# Supplementary Note: Stepwise Mutation of a Nanobody Against Holo-[acyl-carrier-protein] Synthase

## Starting design and its pose

The target was holo-[acyl-carrier-protein] synthase from unclassified Enterobacteriaceae, an enzyme that attaches the phosphopantetheine arm to acyl carrier protein; the sequence used may be one domain of it. The binder was a nanobody of 126 residues. Structures and binding outcomes alike were estimated by computation, and none has been measured.

Target sequence: MKIIGIGIDIVEIKRIKKIFYKFKNRFAHKILSINEWNYYIKNNNKHNIYYLAKRFAIKESAVKALHTGFTNGIFFNQFELYSNKNGKPKLKFFNQALNIVNKMQYKNIHISLSDEKKYVCAIVIIEG

Starting nanobody sequence: EVQLQASGGGLVQAGGSLRLSCAASGRTDSIKLMAWFRQAPGKEREFVTAITWIGGVTSYTDSVKGRFTISRDNAKNTVYLEMNSLKPEDTAVYYCATATHASVYLGGPGGGRLYWGQGTQVTVSS

Backbone model:
């Protein structure tokens, strides 16, 4: 399998806190997919910042691996982080992000995240 | 310009262990990620594992999860691959690779690239 792209992102928790403090649910609504938003609203938990930081970091990593950035009609809410039936984290794509990904005819996408007190690190690897 | 040297391959019986090393030299201050790939006879090179230089985030292909562990020593510009519970299907030439940009794209122009080391042979006998 050939590598098509790799994206890496590191997000400081403090920066997400500042953005969330200022914009609250407007920030969340912009970065979350419909399913992620529904979960976020339904589960008013103390870890909202980590939930948002992880999704921000993995979606930034995704657009870096796609070599698109959030340009030409590609937005954060077109990506969704979910767990499959084995609990493995996966990415789902919608709208323009889905169109770009389908054109690549990729065979595998590997994703990984870790979080620490201060930051979240994410990686996305696209194989063709 | 980054140069990579992989070592530690060899012959081992199924169920055994090996430790691979990959040392980077040259312009190492921009390393963002180190990775291992492998190529079995008659197959294309495939992703095995990667680790981010900052944050230490690891990713593994499914067939090696729980058996292989990647780690890094930033001071020595080196990554290690601990391979346990080896199987005959792990037989391959193992290559290390590095990225010096947070965005690598090989599907067309304009992206960062991977830098590759020479391979080291791992052979797992039944």
């Amino acid at each position: 399998m050939k590598i098509i792209g790799i994206g890496i992102d590191i997000v400081e928790i403090k920066r997400i806190k500042k953005i969330f403090y200022k914009f609250k649910n407007r920030f969340a609504h912009k970065i979350l997919s419909i399913n992620e938003w529904n979960y976020y609203i339904k589960n008013n938990n103390k870890h909202n910042i980590y939930y948002l930081a992880k999704r921000f970091a993995i979606k930034e990593s995704a657009v870096k691996a796609l070599h698109t950035g959030f340009t030409n009609g590609i937005f954060f809410n077109q990506f969704e982080l979910y767990s499959n039936k084995n609990g493995k984290p996966k990415l789902k794509f919608f709208n323009q992000a889905l169109n770009i990904v389908n054109k690549m005819q990729y065979k595998n996408i590997h994703i990984s995240l870790s979080d620490e007190k201060k930051y979240v690190c994410a990686i996305v690897i696209i194989e063709g | 310009e980054v140069q990579l040297q992989a070592s530690g391959g060899g012959l081992v019986q199924a169920g055994g262990s090996l430790r691979l090393s990959c040392a980077a030299s040259g312009r190492t201050d921009s390393i963002k990620l180190m990775a291992w790939f492998r190529q079995a006879p008659g197959k294309e090179r495939e992703f095995v594992t990667a680790i981010t230089w900052i944050g230490g985030v690891t990713s593994y292909t499914d067939s090696v999860k729980g058996r292989f562990t990647i780690s890094r020593d930033n001071a020595k510009n080196t990554v290690y691959l601990e391979m346990n519970s080896l199987k005959p299907e792990d037989t391959a030439v193992y290559y290390c690779a590095t990225a010096t940009h947070a965005s690598v794209y090989l599907g067309g122009p304009g992206g960062g690239r991977l830098y590759w080391g020479q391979g080291t042979q791992v052979t797992v006998s039944s």

Residues are numbered sequentially along each chain as shown, not by an antibody scheme.

In the starting model, the nanobody lay against an exposed, largely greasy strand surface of the target. Its CDR3 ran beside the target strand I4 to I8: binder residues A102, V104 and L106 formed backbone-to-backbone hydrogen bonds with target I8, I6 and I4, while the side chain of S103 hydrogen-bonded to the backbone of target K64. CDR2 covered a second patch, with V57 against target S112, L113, S114 and C121, T52 against I123, and I54 against I10. L33 in CDR1 touched I8 and I123, and framework F47 rested on H110, I125 and E127. Framework D62 formed a salt bridge with target K88, although binder K65 placed a like charge close to the same lysine.

Each round below applied mutations to the parent, meaning the best-ranked design up to that point.

## Round 1: V104Y and G107L

Both mutations fell in CDR3. V104 paired with target I6 through its backbone and covered the same residue with its small side chain. G107 made only slight contact with target I4. The double variant ranked far worse, and the parent was kept. The model gave no reliable placement for it, so its new contacts cannot be read. One plausible reason is size: both replacements were much bulkier than the residues they displaced along a closely paired strand.

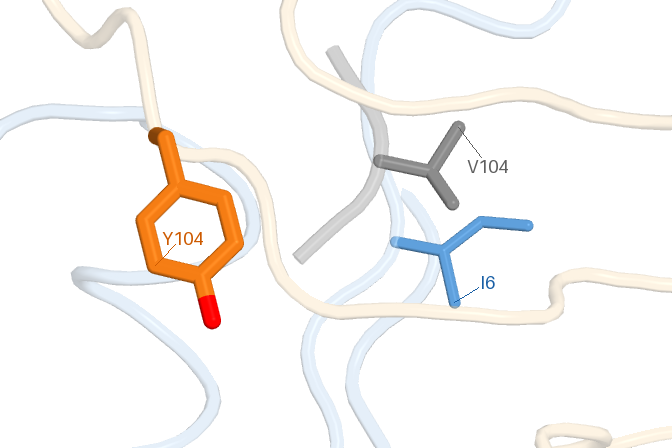
Close-up of V104Y laid onto the parent's pose, with the old side chain in gray, the new one in orange and target residue I6 in blue. Throughout, dashed lines are the polar contacts of just the one model drawn; the text goes by what most predictions agree on, which may be fewer bonds.

## Round 2: G55D and Y105F

G55, in CDR2, lightly touched target S114, E116, Y119 and C121. Y105, in CDR3, lay against target I4 and H67. Together the mutations were predicted to destabilize the complex strongly, and neither was retained. No trustworthy pose emerged. The aspartate may have been the greater problem, since it put a negative charge near target E116, but the round did not separate the two changes.

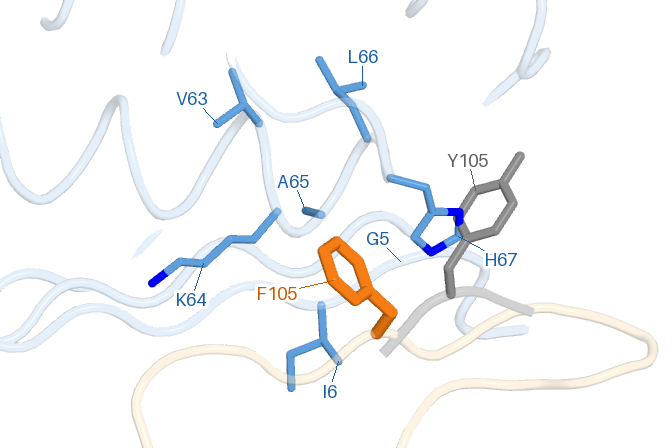
Close-up of Y105F beside target residues G5, I6, V63, K64, A65, L66 and H67.

## Round 3: L33Y and V104F

L33 reached from CDR1 to target I8 and I123, and V104 still held its backbone pairing and side-chain contact with target I6. The pair was heavily disfavored by the calculation, leaving the parent unchanged. The variant's contacts could not be resolved. Both changes introduced large aromatic rings where smaller aliphatic side chains had met the target, so crowding is a reasonable inference.

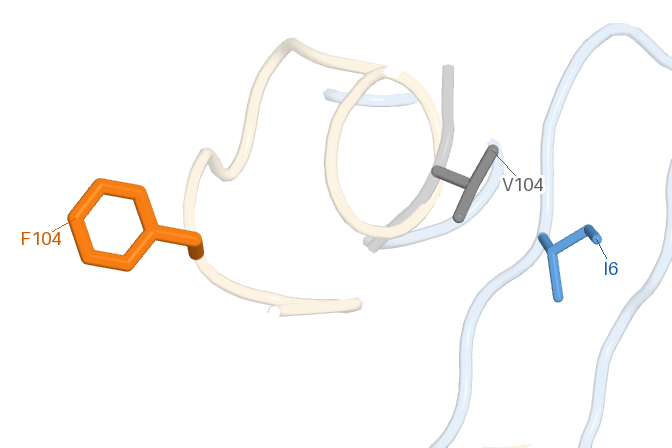
Close-up of V104F laid onto the parent's pose, beside target residue I6.

## Round 4: A102L and S103D

These neighbors sat at the start of the CDR3 contact. A102 paired with the backbone of target I8 and touched its side chain; S103 contacted K64 and hydrogen-bonded to its backbone. The variant ranked far worse than the parent, which stayed in place. Its pose was too uncertain to show what replaced those contacts. Charge alone does not explain the result, because an aspartate near target K64 might have been expected to help. The larger leucine at 102 may have crowded I8.

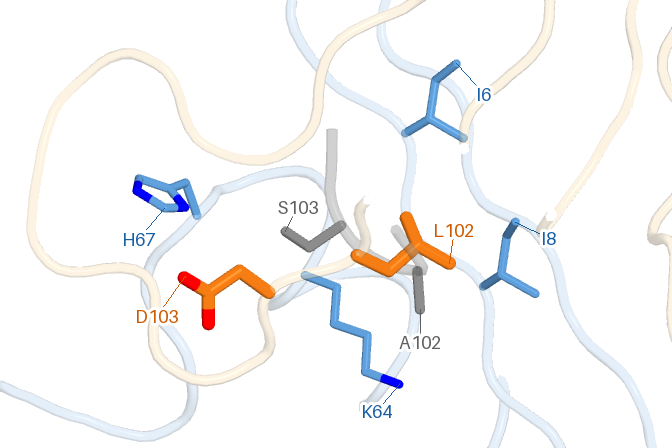
Close-up of A102L and S103D laid onto the parent's pose, beside target residues I6, I8, K64 and H67.

## Round 5: Y105E and L106M

Y105 contacted target I4 and H67. Next to it, L106 rested on I3 and paired with the backbone of I4. The calculation disfavored this combination, though less severely than those before it, and the parent was retained. Without a dependable pose, the contacts offer no explanation. Replacing an aromatic ring with a charged glutamate beside target I4 may have cost some greasy contact.

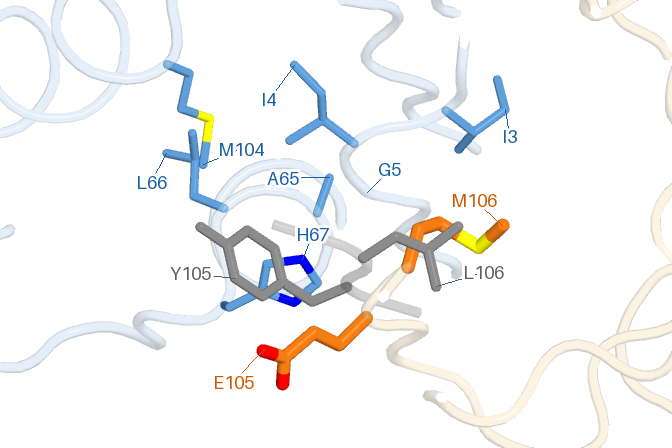
Close-up of Y105E and L106M beside target residues I3, I4, G5, A65, L66, H67 and M104.

## Round 6: L106V and G112R

L106 touched target I3 and paired with the backbone of I4. G112, farther along CDR3, had no lasting contact with the target. The double variant ranked better, so both mutations were carried into a new parent. V106 preserved the backbone pairing with I4 and moved its side-chain contact from I3 to I4. R112 still did not touch the target. Elsewhere, binder L114 gained contact with I3 and framework E44 with M1. The shorter valine may have suited this strand, but the gain cannot be divided between the two mutations.

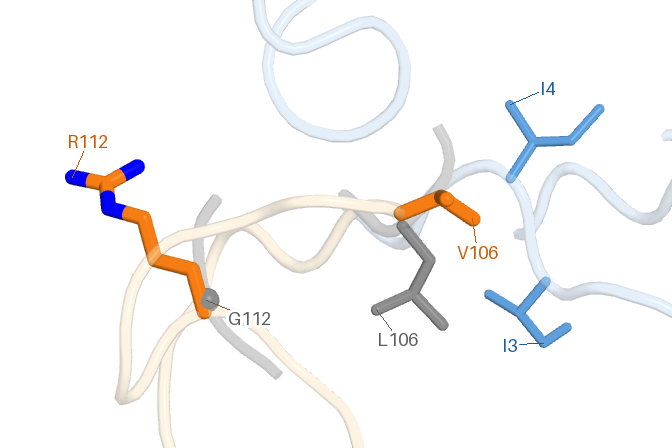
Close-up of L106V and G112R beside target residues I3 and I4.

## Round 7: V57Y and L114M

V57 was a central CDR2 contact, touching target S112, L113, S114 and C121. L114, near the end of CDR3, now lay against I3 and I6. The mutations were predicted to destabilize the complex by a wide margin, and the parent carried on unchanged. No confident arrangement was available for comparison. Tyrosine is much larger than valine, so it may not have fitted among the four target residues that V57 had touched.

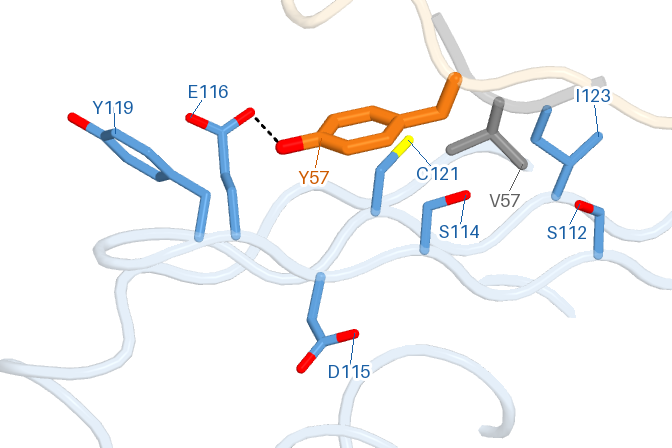
Close-up of V57Y beside target residues S112, S114, D115, E116, Y119, C121 and I123.

## Round 8: A50L and V104F

A50, at the edge of CDR2, made only passing contact with target I125. V104 kept its pairing and side-chain contact with I6. This variant ranked far worse, and neither change was kept. Its binding pose was unresolved. Both mutations added bulk, which again makes crowding the simplest inference, although the contribution of each is unknown.

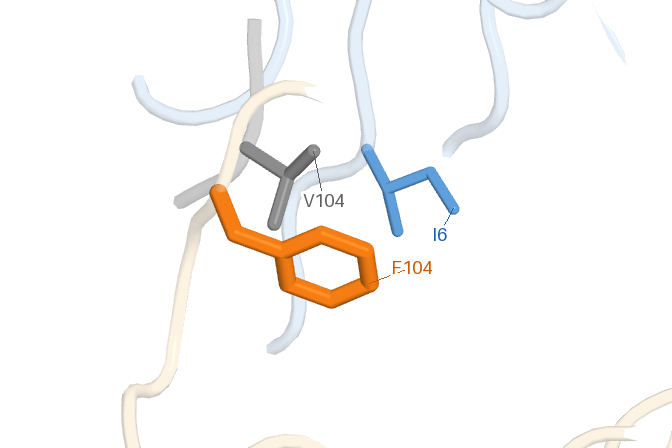
Close-up of V104F beside target residue I6.

## Round 9: V106P and G107I

V106, by now part of the parent, paired with the backbone of target I4 and touched its side chain. The adjacent G107 had no steady partner on the target. The calculation strongly disfavored the two mutations together, and the parent stood. The model did not place the variant reliably. Proline lacks the backbone N–H that other residues can offer for hydrogen bonding, so it may have disturbed the pairing with I4.

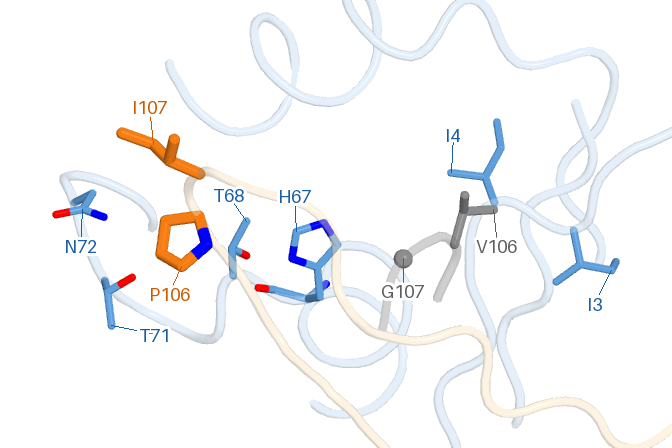
Close-up of V106P and G107I laid onto the parent's pose, beside target residues I3, I4, H67, T68, T71 and N72.

## Round 10: V104Y and Y105N

V104 still matched its backbone and side chain to target I6, while Y105 now touched H67 alone. Changing both was predicted to weaken binding greatly, and the parent was not replaced. The new contacts remained undefined. Tyrosine's bulk at 104 may have been poorly accommodated beside I6; any separate effect of asparagine at 105 was hidden by the pairing.

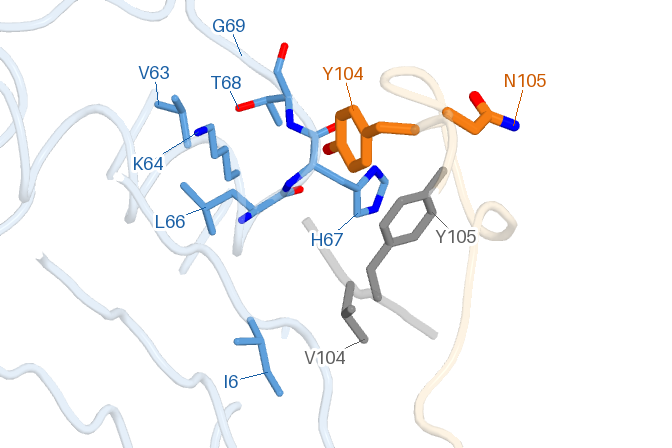
Close-up of V104Y and Y105N laid onto the parent's pose, beside target residues I6, V63, K64, L66, H67, T68 and G69.

## Round 11: T52V and S59F

Both positions were in CDR2. T52 lay against target C121 and I123, and S59 only grazed H110 and S112. The variant ranked better, and T52V and S59F both entered the parent. V52 kept its two contacts and added I8. F59 settled against M1, H110 and I125. Framework F47 also gained backbone pairing with M1 and contacts with M1 and I3, although L33 lost I123 and E44 lost M1. Greater greasy contact with a greasy surface is the likely reason, shared between the two mutations.

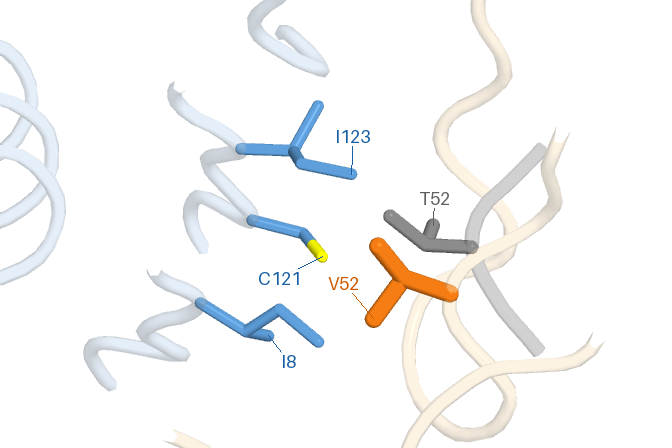
Close-up of T52V beside target residues I8, C121 and I123.

## Round 12: L33I and V52Q

In the parent, L33 touched target I8, and V52 touched I8, C121 and I123. This combination ranked far worse, so both original residues stayed. I33 preserved the contact with I8, but Q52 gave up all three of V52's partners and touched I10 instead. F47 also lost its interactions with M1, and V57 lost L113. A polar glutamine probably suited the greasy patch less well than valine, though the round did not isolate it.

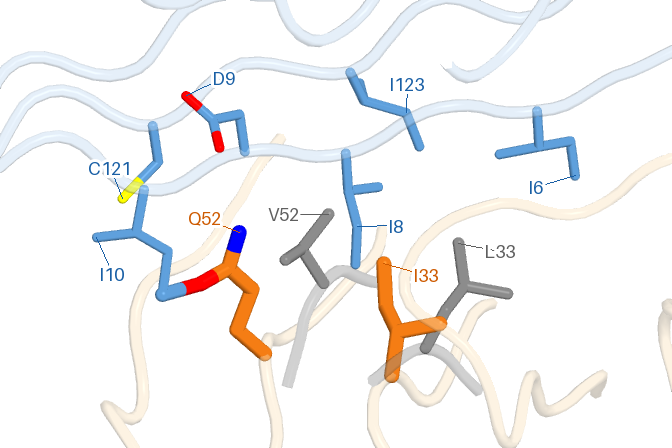
Close-up of V52Q and L33I beside target residues I6, I8, D9, I10, C121 and I123.

## Round 13: I54K and F59S

I54 rested on target I10, while F59 covered M1, H110 and I125. The double mutation was disfavored by the calculation, and the parent was kept. K54 remained against I10, but S59 made only fleeting contacts with the target. F47 lost M1 and I3 while gaining H110, and E44 regained a side-chain hydrogen bond to the M1 backbone. Losing the broad aromatic surface at 59 probably mattered, but the charged lysine beside I10 could also have contributed.

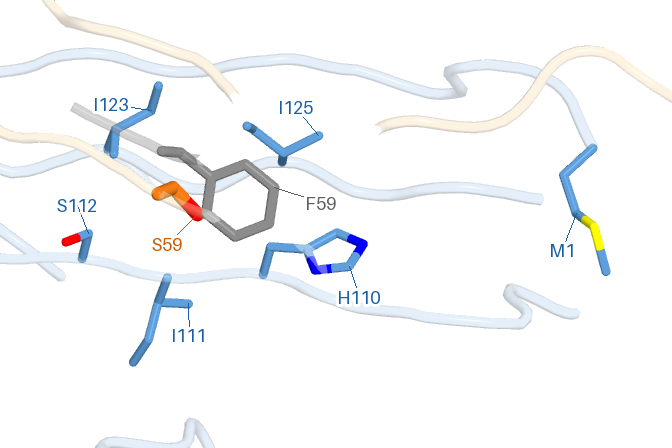
Close-up of F59S beside target residues M1, H110, I111, S112, I123 and I125.

## Round 14: S103Q and Y105N

S103 contacted target K64 and hydrogen-bonded to its backbone; Y105 lay on H67. With both replaced, the design ranked worse and was set aside. Q103 kept contact with K64 and gained a hydrogen bond to H67, but the bond to the K64 backbone was gone. N105 still touched H67. E46 gained a hydrogen bond to the M1 backbone, while F37 lost I3. The lost K64 bond may have outweighed these gains, yet the contacts give no clear verdict.

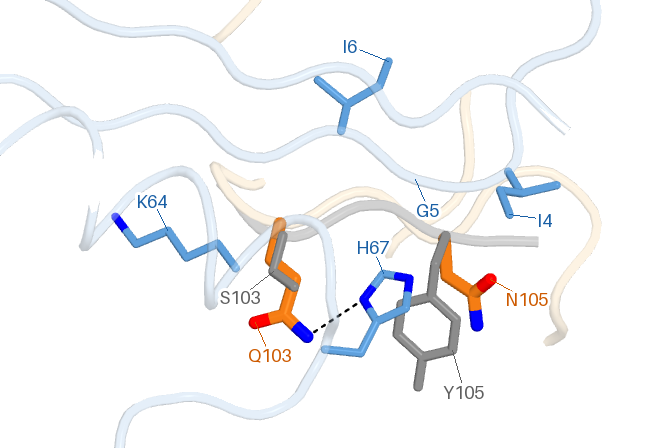
Close-up of S103Q and Y105N beside target residues I4, G5, I6, K64 and H67.

## Round 15: V57F and V104L

V57 now touched target S112, L113, S114, C121 and I123, and V104 paired with the backbone of I6. The two substitutions were predicted to destabilize the complex severely, so the parent kept both valines. No reliable pose showed how the new side chains sat. Each was larger than valine, and limited room at one or both sites would fit the result.

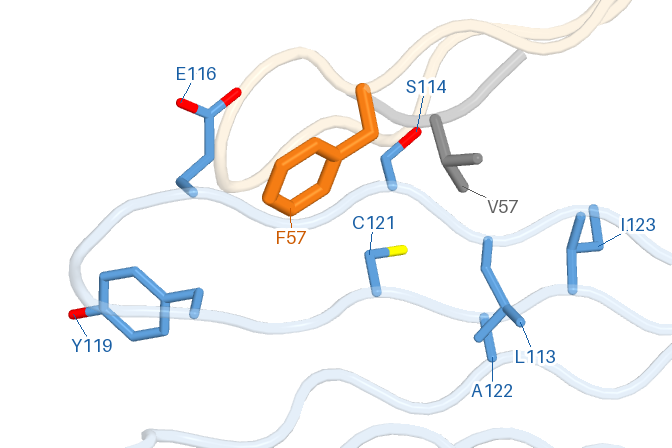
Close-up of V57F beside target residues L113, S114, E116, Y119, C121, A122 and I123.

## Round 16: F59Y and A102P

F59 lay over target M1, H110 and I125. A102 paired with the backbone of I8 and touched I8 and K64. The variant ranked far worse, and neither mutation was adopted. Y59 gained a hydrogen bond to H110 but lost M1. P102 kept its pairing with I8 but lost K64, and F47 no longer engaged M1. The weaker hold on M1 may have contributed, but these modest changes do not fully explain so large a drop.

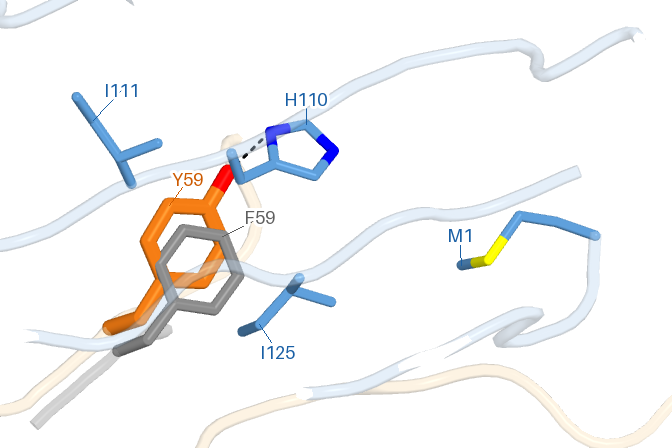
Close-up of F59Y beside target residues M1, H110, I111 and I125.

## Round 17: Y105K and P109S

Y105 lay against target H67, whereas P109, farther along CDR3, had no lasting target contact. Together the mutations were favored by the calculation, and both joined the parent. K105 kept touching H67 and added a hydrogen bond to it through the binder's backbone. S109 remained away from the target. E46 gained a hydrogen bond to the M1 backbone, and V104 and V106 both gained contact with I6, at the cost of F37's contact with I3. The improvement fits these added contacts, but does not show which mutation produced them.

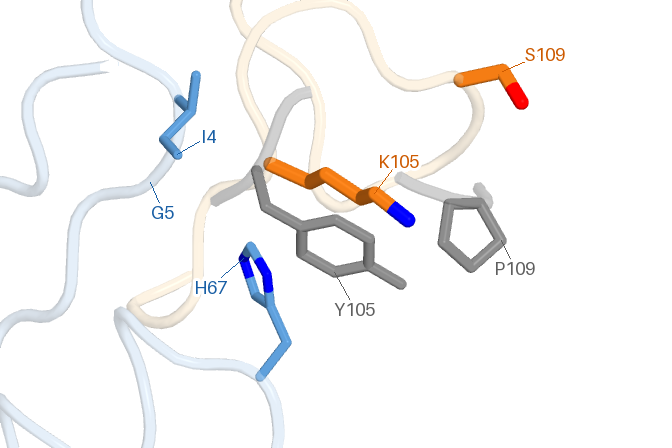
Close-up of Y105K and P109S beside target residues I4, G5 and H67.

## Round 18: G55E and R112K

G55 lightly touched target S114, E116 and C121, and R112 had no steady contact with the target. The double variant ranked far worse, so G55 and R112 remained. Its pose could not be determined with confidence. Glutamate, like target E116, is negatively charged, so repulsion is a plausible cause. R112K preserved positive charge, but its own effect was not isolated.

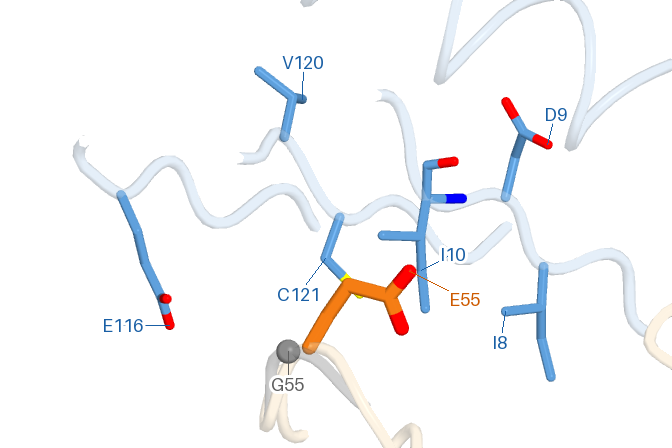
Close-up of G55E laid onto the parent's pose, beside target residues I8, D9, I10, E116, V120 and C121.

## Final design

The overall best was the parent produced by Y105K and P109S. It also carried L106V, G112R, T52V and S59F, and it ranked far better than the starting design.

Final nanobody sequence: EVQLQASGGGLVQAGGSLRLSCAASGRTDSIKLMAWFRQAPGKEREFVTAIVWIGGVTFYTDSVKGRFTISRDNAKNTVYLEMNSLKPEDTAVYYCATATHASVKVGGSGGRRLYWGQGTQVTVSS

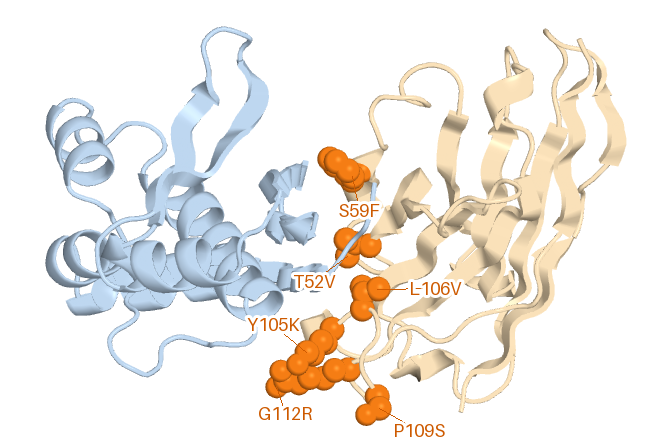
The whole final complex, with the target in pale blue, the binder in pale orange and the side chains that differ from the start as orange spheres.

## What this target wants from a binder

The predictions favored a CDR3 that runs along target I4, I6 and I8 with its backbone pairing intact. Binder positions 102, 104 and 106 carried that pairing. Alanine at 102 and valine at 104 outranked every replacement tried, including phenylalanine, tyrosine and leucine at 104. Valine was also the favored residue at 106, while proline there is best avoided. All these comparisons involved paired mutations, so they guide rather than prove.

In CDR2, the calculation favored compact, greasy side chains at 52 and 57 and a phenylalanine at 59 to cover target M1, H110 and I125. Glutamine at 52, large aromatics at 57, and serine or tyrosine at 59 all appeared in lower-ranked variants. Position 55 is best left as glycine: both acidic replacements, close to target E116, coincided with large losses.

Serine at 103 was worth keeping for its hydrogen bond to the K64 backbone. Lysine was the favored residue at 105, beside H67, but its benefit was never separated from P109S. Arginine at 112 and serine at 109 had no lasting target contact, so their value remains unclear. Overall, the predictions favor modest greasy side chains along the paired strands, a broad aromatic near M1, and no added bulk or negative charge where the fit is already close.